Side-chain replacements in a minibinder against a Burkholderiaceae protein

The target is a putative restriction endonuclease domain-containing protein from Burkholderiaceae.

Target sequence: MNKQCLQQDSLLAIWRTLAVRRDLADAAFELSPAGDVLVQDEDPWHQIFKTDVFCQLATQLGPRVALRLPVVTRSFGVRVPDVVWMPDEKWPDDDAEQGTNPLAFAPDLCVEVLFGNAVCAASLDSRTHAYLCSGAEEVIVVGTDGTVEFRGREGVRRRSVFNVTLDLDTCLPPYRRAGTVPAAAAKR

Starting binder sequence: SKYGKRFFERAERYFEVFYDLAEKKVKENGDKKKEKKLEKIRDEYEEIRDEFEEVEEDDDDDDDDDDEEDEMLKLALKLYQVVGMLHFLAR

Computed backbone of the complex, before any changes:
């Protein structure tokens, strides 16, 4: 029997019940299209890299850049892009209450940082397609090797339509690219 | 040692930028709750910085570089989290 995809209102209702649970206050979670709760352990390196990307974008695009802003996608459940930006007029009127209500649309710019985030890497194409189909103009993908890819609805772009750049050379450890060197193998 | 310190120093530069923005915004609005949060965030940064300086002073130990790198990375992560909270006040 095939799992049924839930309507956006049903996914939103499930999300709201989870968002108030104290035992999930520090958890990273998403919802599948069927409403299954997907809890993730977040790698400390992923937390550092996405926050550094957030800082870079905030200095280039202004203060309307955010972490942890959930999006009810049309096709892929409720997903939480690592970093988002959208024009000021799209933000909720009450800043004090944002963050507990997922958006019913994807922000204009969404960013996914793959280093230390194997779950996102495994579903990357579905996630980026879902953001673009839900309203995003561009999805930036920061690869495990430090590459920066700009995805639009038309395909991959050579540069950002928002004219942003990311400086990743100083952020990524060279010996940890693609997870190719286990610590146990790096002996004398 | 190398990456933990580099990320900590990057986070410090972002803290300075976002602290200035948050301070200006909070003073413009006169929001006493946010003023108190800003003061707590500054205090938290100073504690993190003091702890980082203690780890730096111990960085001269020849045989424990991996442990000190882990400590520096943990402190860098704490500071990035503080920067994220500070951005919320700057909105």
């Amino acid at each position: 029997m095939n799992k049924q995809c839930l309507q956006q209102d049903s996914l939103l209702a499930i999300w709201r019940t989870l968002a108030v649970r104290r035992d999930l206050a520090d958890a990273a979670f998403e919802l599948s299209p069927a409403g299954d709760v997907l809890v993730q352990d977040e790698d400390p390196w992923h937390q550092i890299f996405k926050t550094d990307v957030f800082c870079q974008l905030a200095t280039q695009l202004g203060p309307r850049v955010a972490l942890r802003l959930p999006v009810v996608t049309r096709s892929f459940g409720v997903r939480v892009p690592d970093v988002v930006w959208m024009p000021d007029e799209k933000w909720p009127d009450d800043d004090a209450e944002q963050g507990t209500n997922p958006l019913a649309f994807a922000p204009d710019l969404c960013v996914e940082v793959l280093f230390g985030n194997a779950v996102c890497a495994a579903s990357l194409d579905s996630r980026t397609h879902a953001y673009l189909c839900s309203g995003a103009e561009e999805v930036i993908v920061v690869g495990t090797d430090g590459t920066v890819e700009f995805r639009g609805r038309e395909g991959v772009r050579r540069r950002s339509v928002f004219n942003v750049t990311l400086d990743l050379d100083t952020c990524l450890p060279p010996y940890r690219r693609a997870g190719t060197v286990p610590a146990a193998a790096a002996k004398r | 040692s190398k990456y933990g310190k580099r990320f900590f120093e990057r986070a410090e530069r972002y803290f300075e930028v976002f602290y200035d923005l948050a301070e200006k915004k909070v003073k413009e609005n006169g929001d006493k709750k946010k003023e108190k949060k800003l003061e707590k965030i500054r205090d938290e940064y100073e504690e993190i910085r003091d702890e980082f300086e203690e780890v730096e002073e111990d960085d001269d130990d020849d045989d424990d570089d991996d442990d000190e790198e882990d400590e520096m990375l943990k402190l860098a992560l704490k500071l990035y989290q503080v920067v994220g909270m500070l951005h919320f006040l700057a909105r």

All structures and binding outcomes described here are computed, and none has been measured experimentally.

Round 1. D70M leaves the ranking essentially unchanged, and the starting design remains the running best. Neither aspartate nor methionine at this position in binder helix 3 makes lasting contact with the target, so the added hydrophobic surface apparently finds no partner.

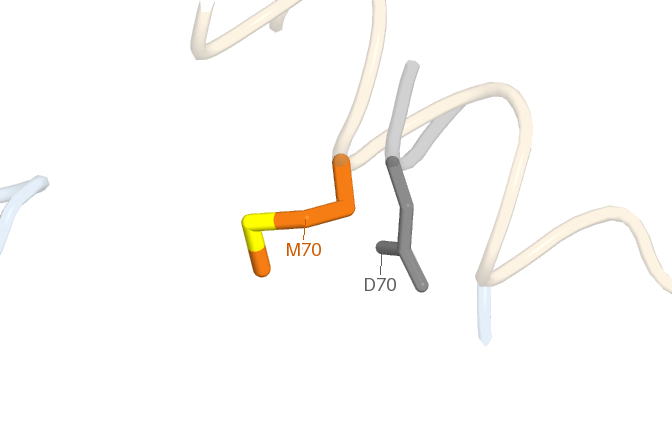
D70M, with no target residue near enough to draw; close-ups show the old side chain in gray, the new one in orange and target residues in blue. The close-ups each come from a single predicted structure, whose polar contacts are dashed; a bond that most other predictions lack is treated as absent in the text.

Round 2. With F7Y, the modelled interaction gets stronger, and this design becomes the running best. In binder helix 1, Phe7 lies against target Trp45, Ile48, Phe49 and Cys171. Tyr7 gives up Cys171 but keeps the others, reaches Asp52 and Leu168, and hydrogen-bonds to the Asp169 backbone. Tyrosine probably suits a hydrophobic patch with a polar rim.

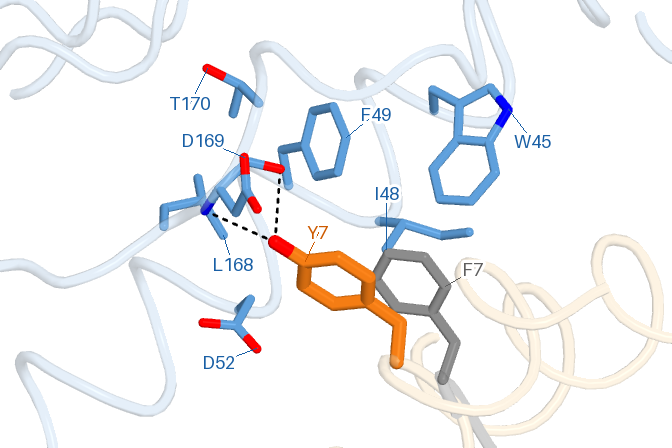
F7Y among target Trp45, Ile48, Phe49, Asp52, Leu168, Asp169 and Thr170.

Round 3. H87N ranks higher and is carried forward. In binder helix 3, His87 touches target Phe54 and Pro63 and hydrogen-bonds to the Pro63 backbone. Asn87 does the same and also bonds to the Val65 backbone, suggesting that a compact amide fits this loop better. The gain comes even though binder Arg6 loses its salt bridge to target Asp169 and Tyr7 its hydrogen bond to that residue.

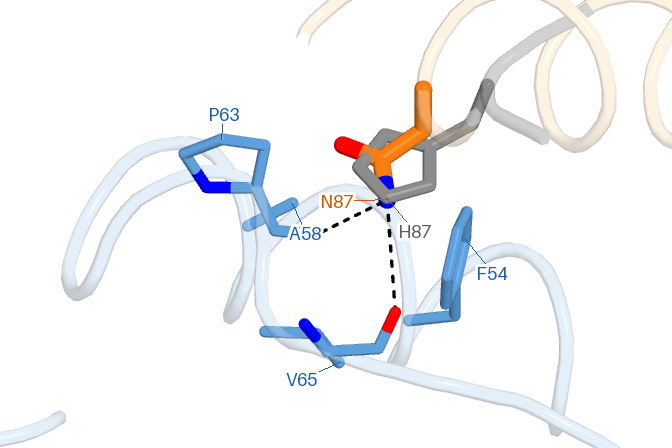
H87N beside target Phe54, Ala58, Pro63 and Val65.

Round 4. Computed binding holds steady with Y3M, which is not retained. Tyr3, in binder helix 1, rests against target Trp45, Pro173 and Pro174, and methionine keeps all but Pro174. A flexible nonpolar side chain seems an adequate substitute for the ring.

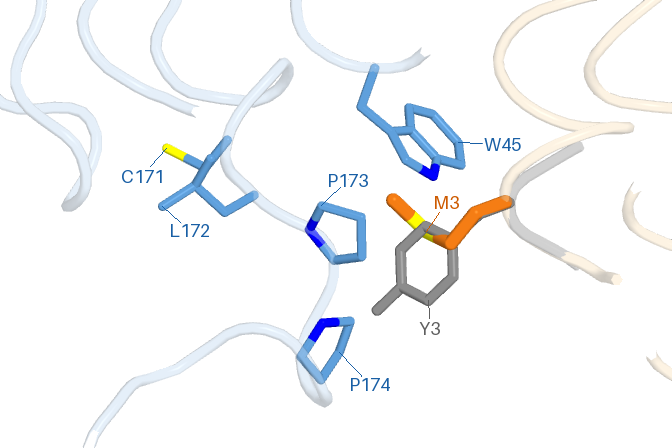
Y3M near target Trp45, Cys171, Leu172, Pro173 and Pro174.

Round 5. D66E ranks level with the running best, which stands. Asp66, in binder helix 3, only grazes target Ala184, and the longer glutamate finds no stable partner. The position appears peripheral.

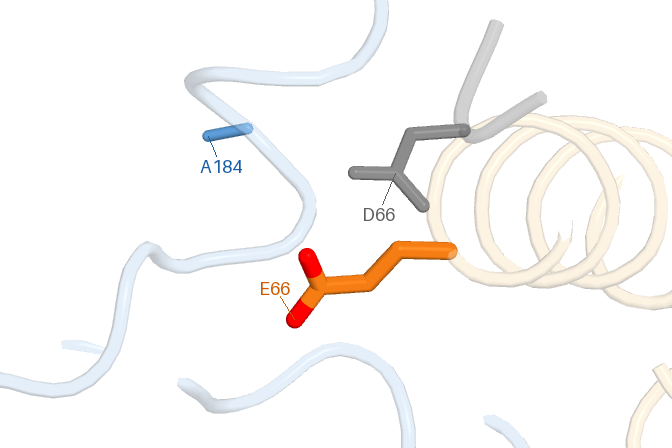
D66E near target Ala184.

Round 6. D67E makes no appreciable difference to the modelled interaction and is set aside. Asp67, in binder helix 3, forms a salt bridge with the target's terminal Arg188, which glutamate does not maintain. Either that pairing contributes little, or the restored bridge between binder Arg6 and target Asp169 offsets its loss.

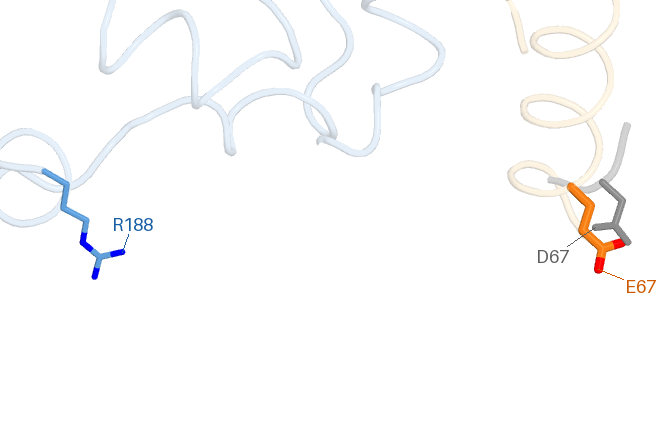
D67E near target Arg188.

Round 7. Computed binding goes down with R91G, so the arginine stays. Arg91, in the binder's terminal loop, lies along target Pro63 and Arg64 and hydrogen-bonds to the backbone of Pro63 and Val65. Glycine merely brushes Pro63. Losing this hold on the target loop plausibly outweighs any relief from separating the like charges of binder Arg91 and target Arg64.

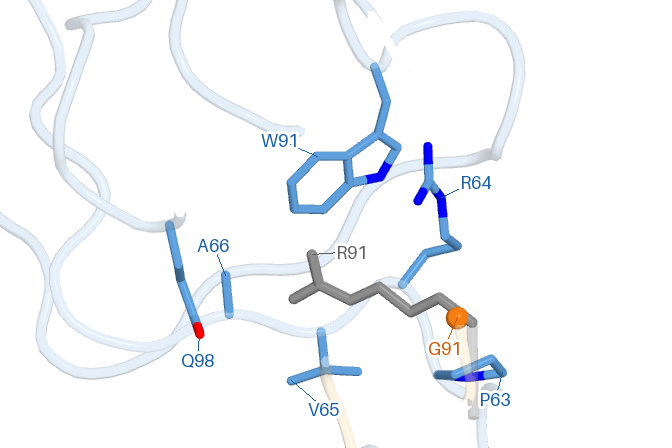
R91G with target Pro63, Arg64, Val65, Ala66, Trp91 and Gln98.

Round 8. A90K ranks lower and is dropped. Near the end of binder helix 3, Ala90 has only a light contact with target Pro63, which lysine makes fuller. However, binder Arg91 loses its hydrogen bonds to target Pro63 and Val65 and its contact with Arg64. The longer side chain probably displaces its neighbour.

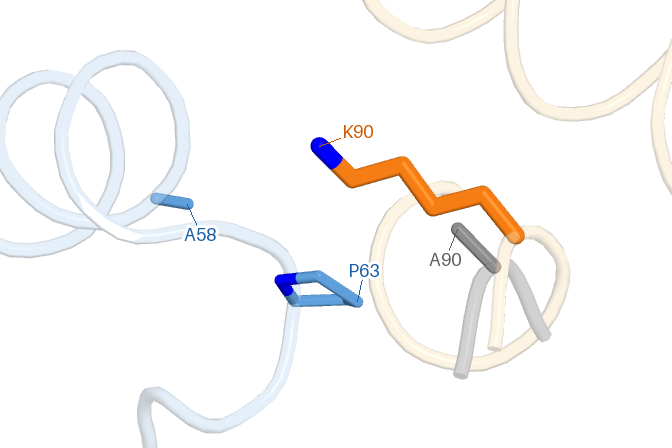
A90K beside target Ala58 and Pro63.

Round 9. L77Y neither raises nor lowers computed binding appreciably, and leucine is kept. Both residues sit against target Gln47 and Ile48 from binder helix 3. The larger ring is accommodated but gains no new partner.

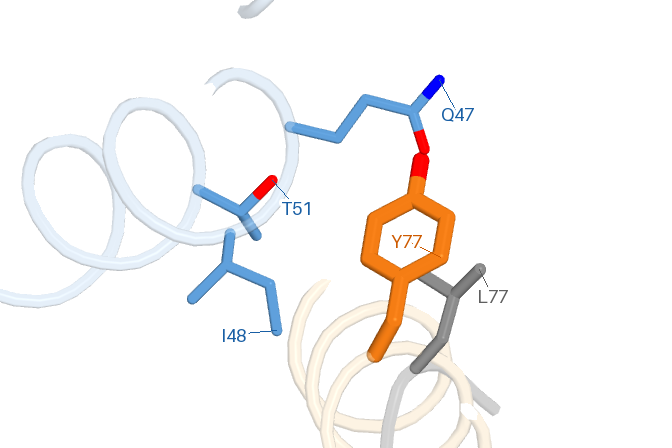
L77Y against target Gln47, Ile48 and Thr51.

Round 10. The ranking hardly moves with Y80F, leaving the running best in place. In binder helix 3, either ring contacts target Ile48, Thr51, Asp52 and Cys55. Phenylalanine cannot make the tyrosine's hydrogen bond to Asp52, but binder Tyr14 now bonds to that aspartate and may compensate.

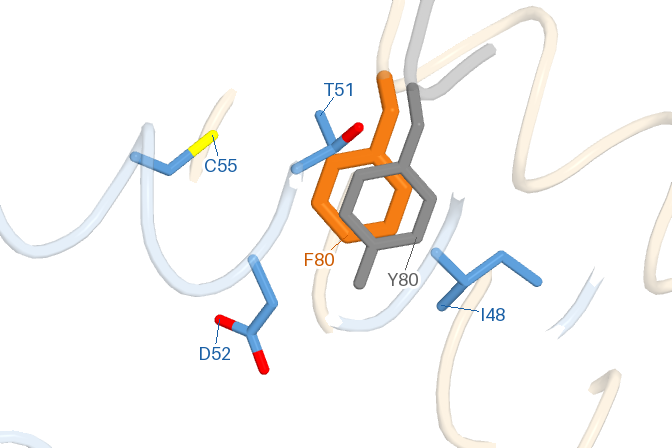
Y80F against target Ile48, Thr51, Asp52 and Cys55.

Round 11. R91T weakens the modelled interaction and is not adopted. At the binder's terminus, threonine still touches target Pro63 and Arg64 but lacks the arginine's hydrogen bonds to the Pro63 and Val65 backbone. Contact with the loop alone seems insufficient.

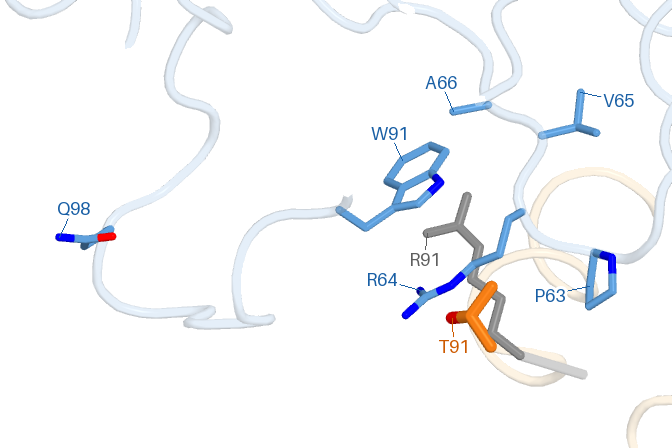
R91T with target Pro63, Arg64, Val65, Ala66, Trp91 and Gln98.

Round 12. With F18V, computed binding falls sharply, and the replacement is discarded. Phe18 extends from binder helix 1 onto target Cys55 and Ala58, whereas valine makes no persistent contact. These small target side chains probably leave a surface that the ring can cover and valine cannot reach.

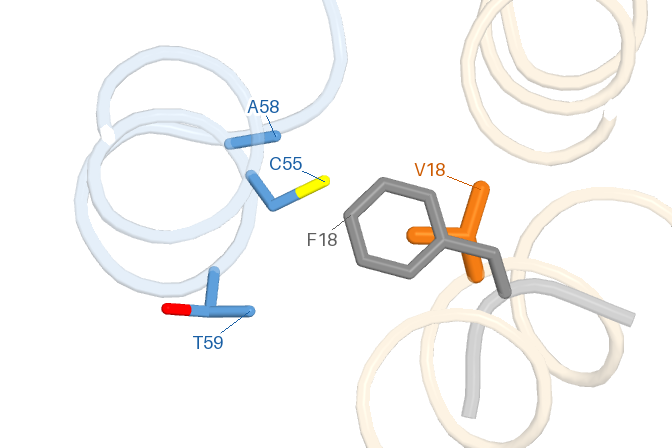
F18V opposite target Cys55, Ala58 and Thr59.

Round 13. R91E ranks below the running best and is not kept. Glutamate turns the like-charge pairing with target Arg64 into a salt bridge, but forfeits the arginine's close fit against that loop and its hydrogen bonds to Pro63 and Val65. Complementary charge apparently does not make up the difference.

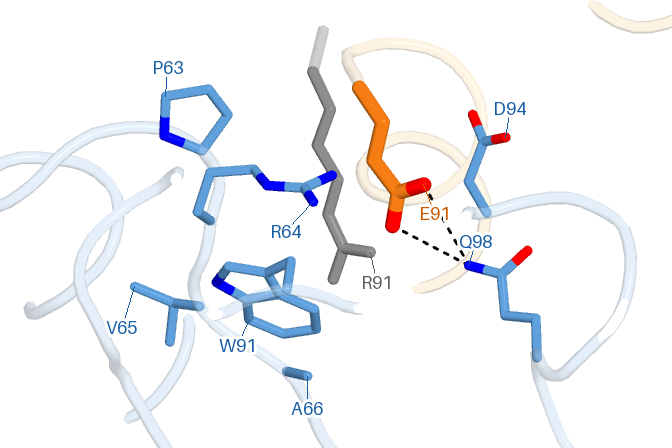
R91E with target Pro63, Arg64, Val65, Ala66, Trp91, Asp94 and Gln98.

Round 14. The modelled interaction gets weaker with R91Y, and binder Arg91 is retained. Tyrosine preserves both the backbone hydrogen bonds to target Pro63 and Val65 and the contact with Pro63 and Arg64, so the contacts do not explain this result. Lost hydrogen bonds therefore cannot be the whole account of this position; arginine's charge or flexible reach may also matter.

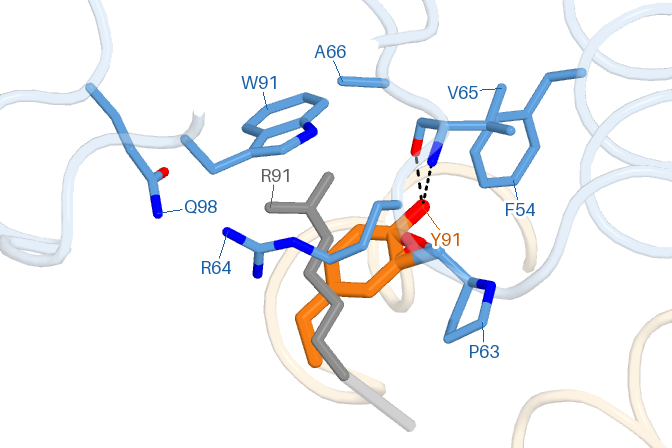
R91Y with target Phe54, Pro63, Arg64, Val65, Ala66, Trp91 and Gln98.

Round 15. Computed binding goes up with Y14W, which joins the running best. In binder helix 1, Tyr14 rests on target Cys55. Trp14 keeps that contact, extends to Gln56 and hydrogen-bonds to Asp52, while binder Arg6 regains its salt bridge to target Asp169. The indole likely helps by covering more of the target helix while offering its NH to the carboxylate.

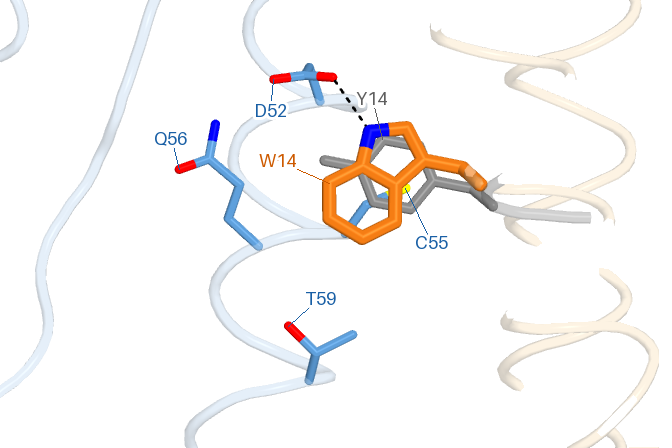
Y14W against target Asp52, Cys55, Gln56 and Thr59.

Round 16. V17F ranks lower and is left out. Val17, in binder helix 1, just reaches target Thr59, and phenylalanine makes fuller contact. Farther along the helix, binder Tyr3 loses target Cys171 and Leu172 and binder Arg6 loses its bridge to Asp169, although Tyr7 picks up Cys171 and Leu172. The bulky ring may shift the helix unfavourably.

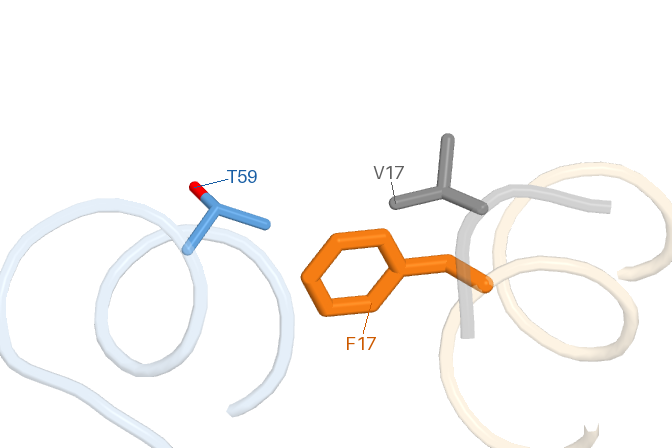
V17F beside target Thr59.

The best design overall carries F7Y+Y14W+H87N. It ranks far above the starting design, and its interface is predicted with confidence.

Final binder sequence: SKYGKRYFERAERWFEVFYDLAEKKVKENGDKKKEKKLEKIRDEYEEIRDEFEEVEEDDDDDDDDDDEEDEMLKLALKLYQVVGMLNFLAR

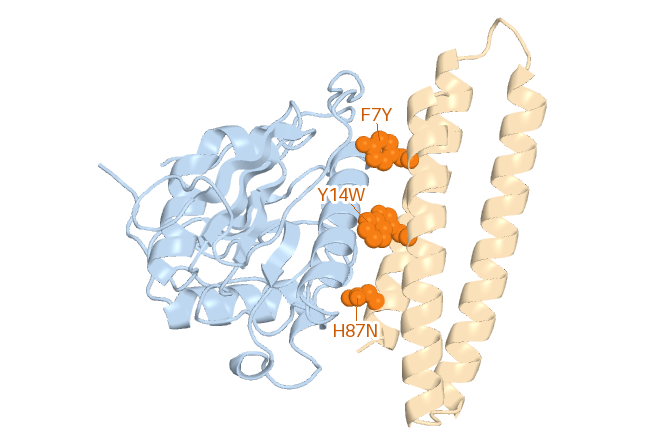
The final complex, with the target in pale blue, the binder in pale orange and side chains that differ from the start as orange spheres.

The predictions favor large aromatic side chains along binder helix 1. Tyrosine at position 7 covers target Trp45, Ile48 and Phe49, tryptophan at 14 spans Asp52, Cys55 and Gln56, and phenylalanine at 18 covers Cys55, Ala58 and Thr59. Binder Arg6 and Arg10 pair with target Asp169 and Asp52, respectively, though neither was varied. From helix 3, Leu73, Leu77 and Tyr80 surround target Ile48. Tyrosine is tolerated at binder position 77, phenylalanine at 80 and methionine at 3.

At the target loop from Pro63 to Val65, the predictions favor asparagine at binder position 87 and arginine at 91, both hydrogen-bonding to the backbone, with a small residue at 90. They disfavor shrinking binder Phe18, adding bulk at 17 or 90, and every tested substitute for Arg91, even one that pairs with target Arg64. The replacements tried at binder positions 66, 67 and 70 offer no predicted benefit.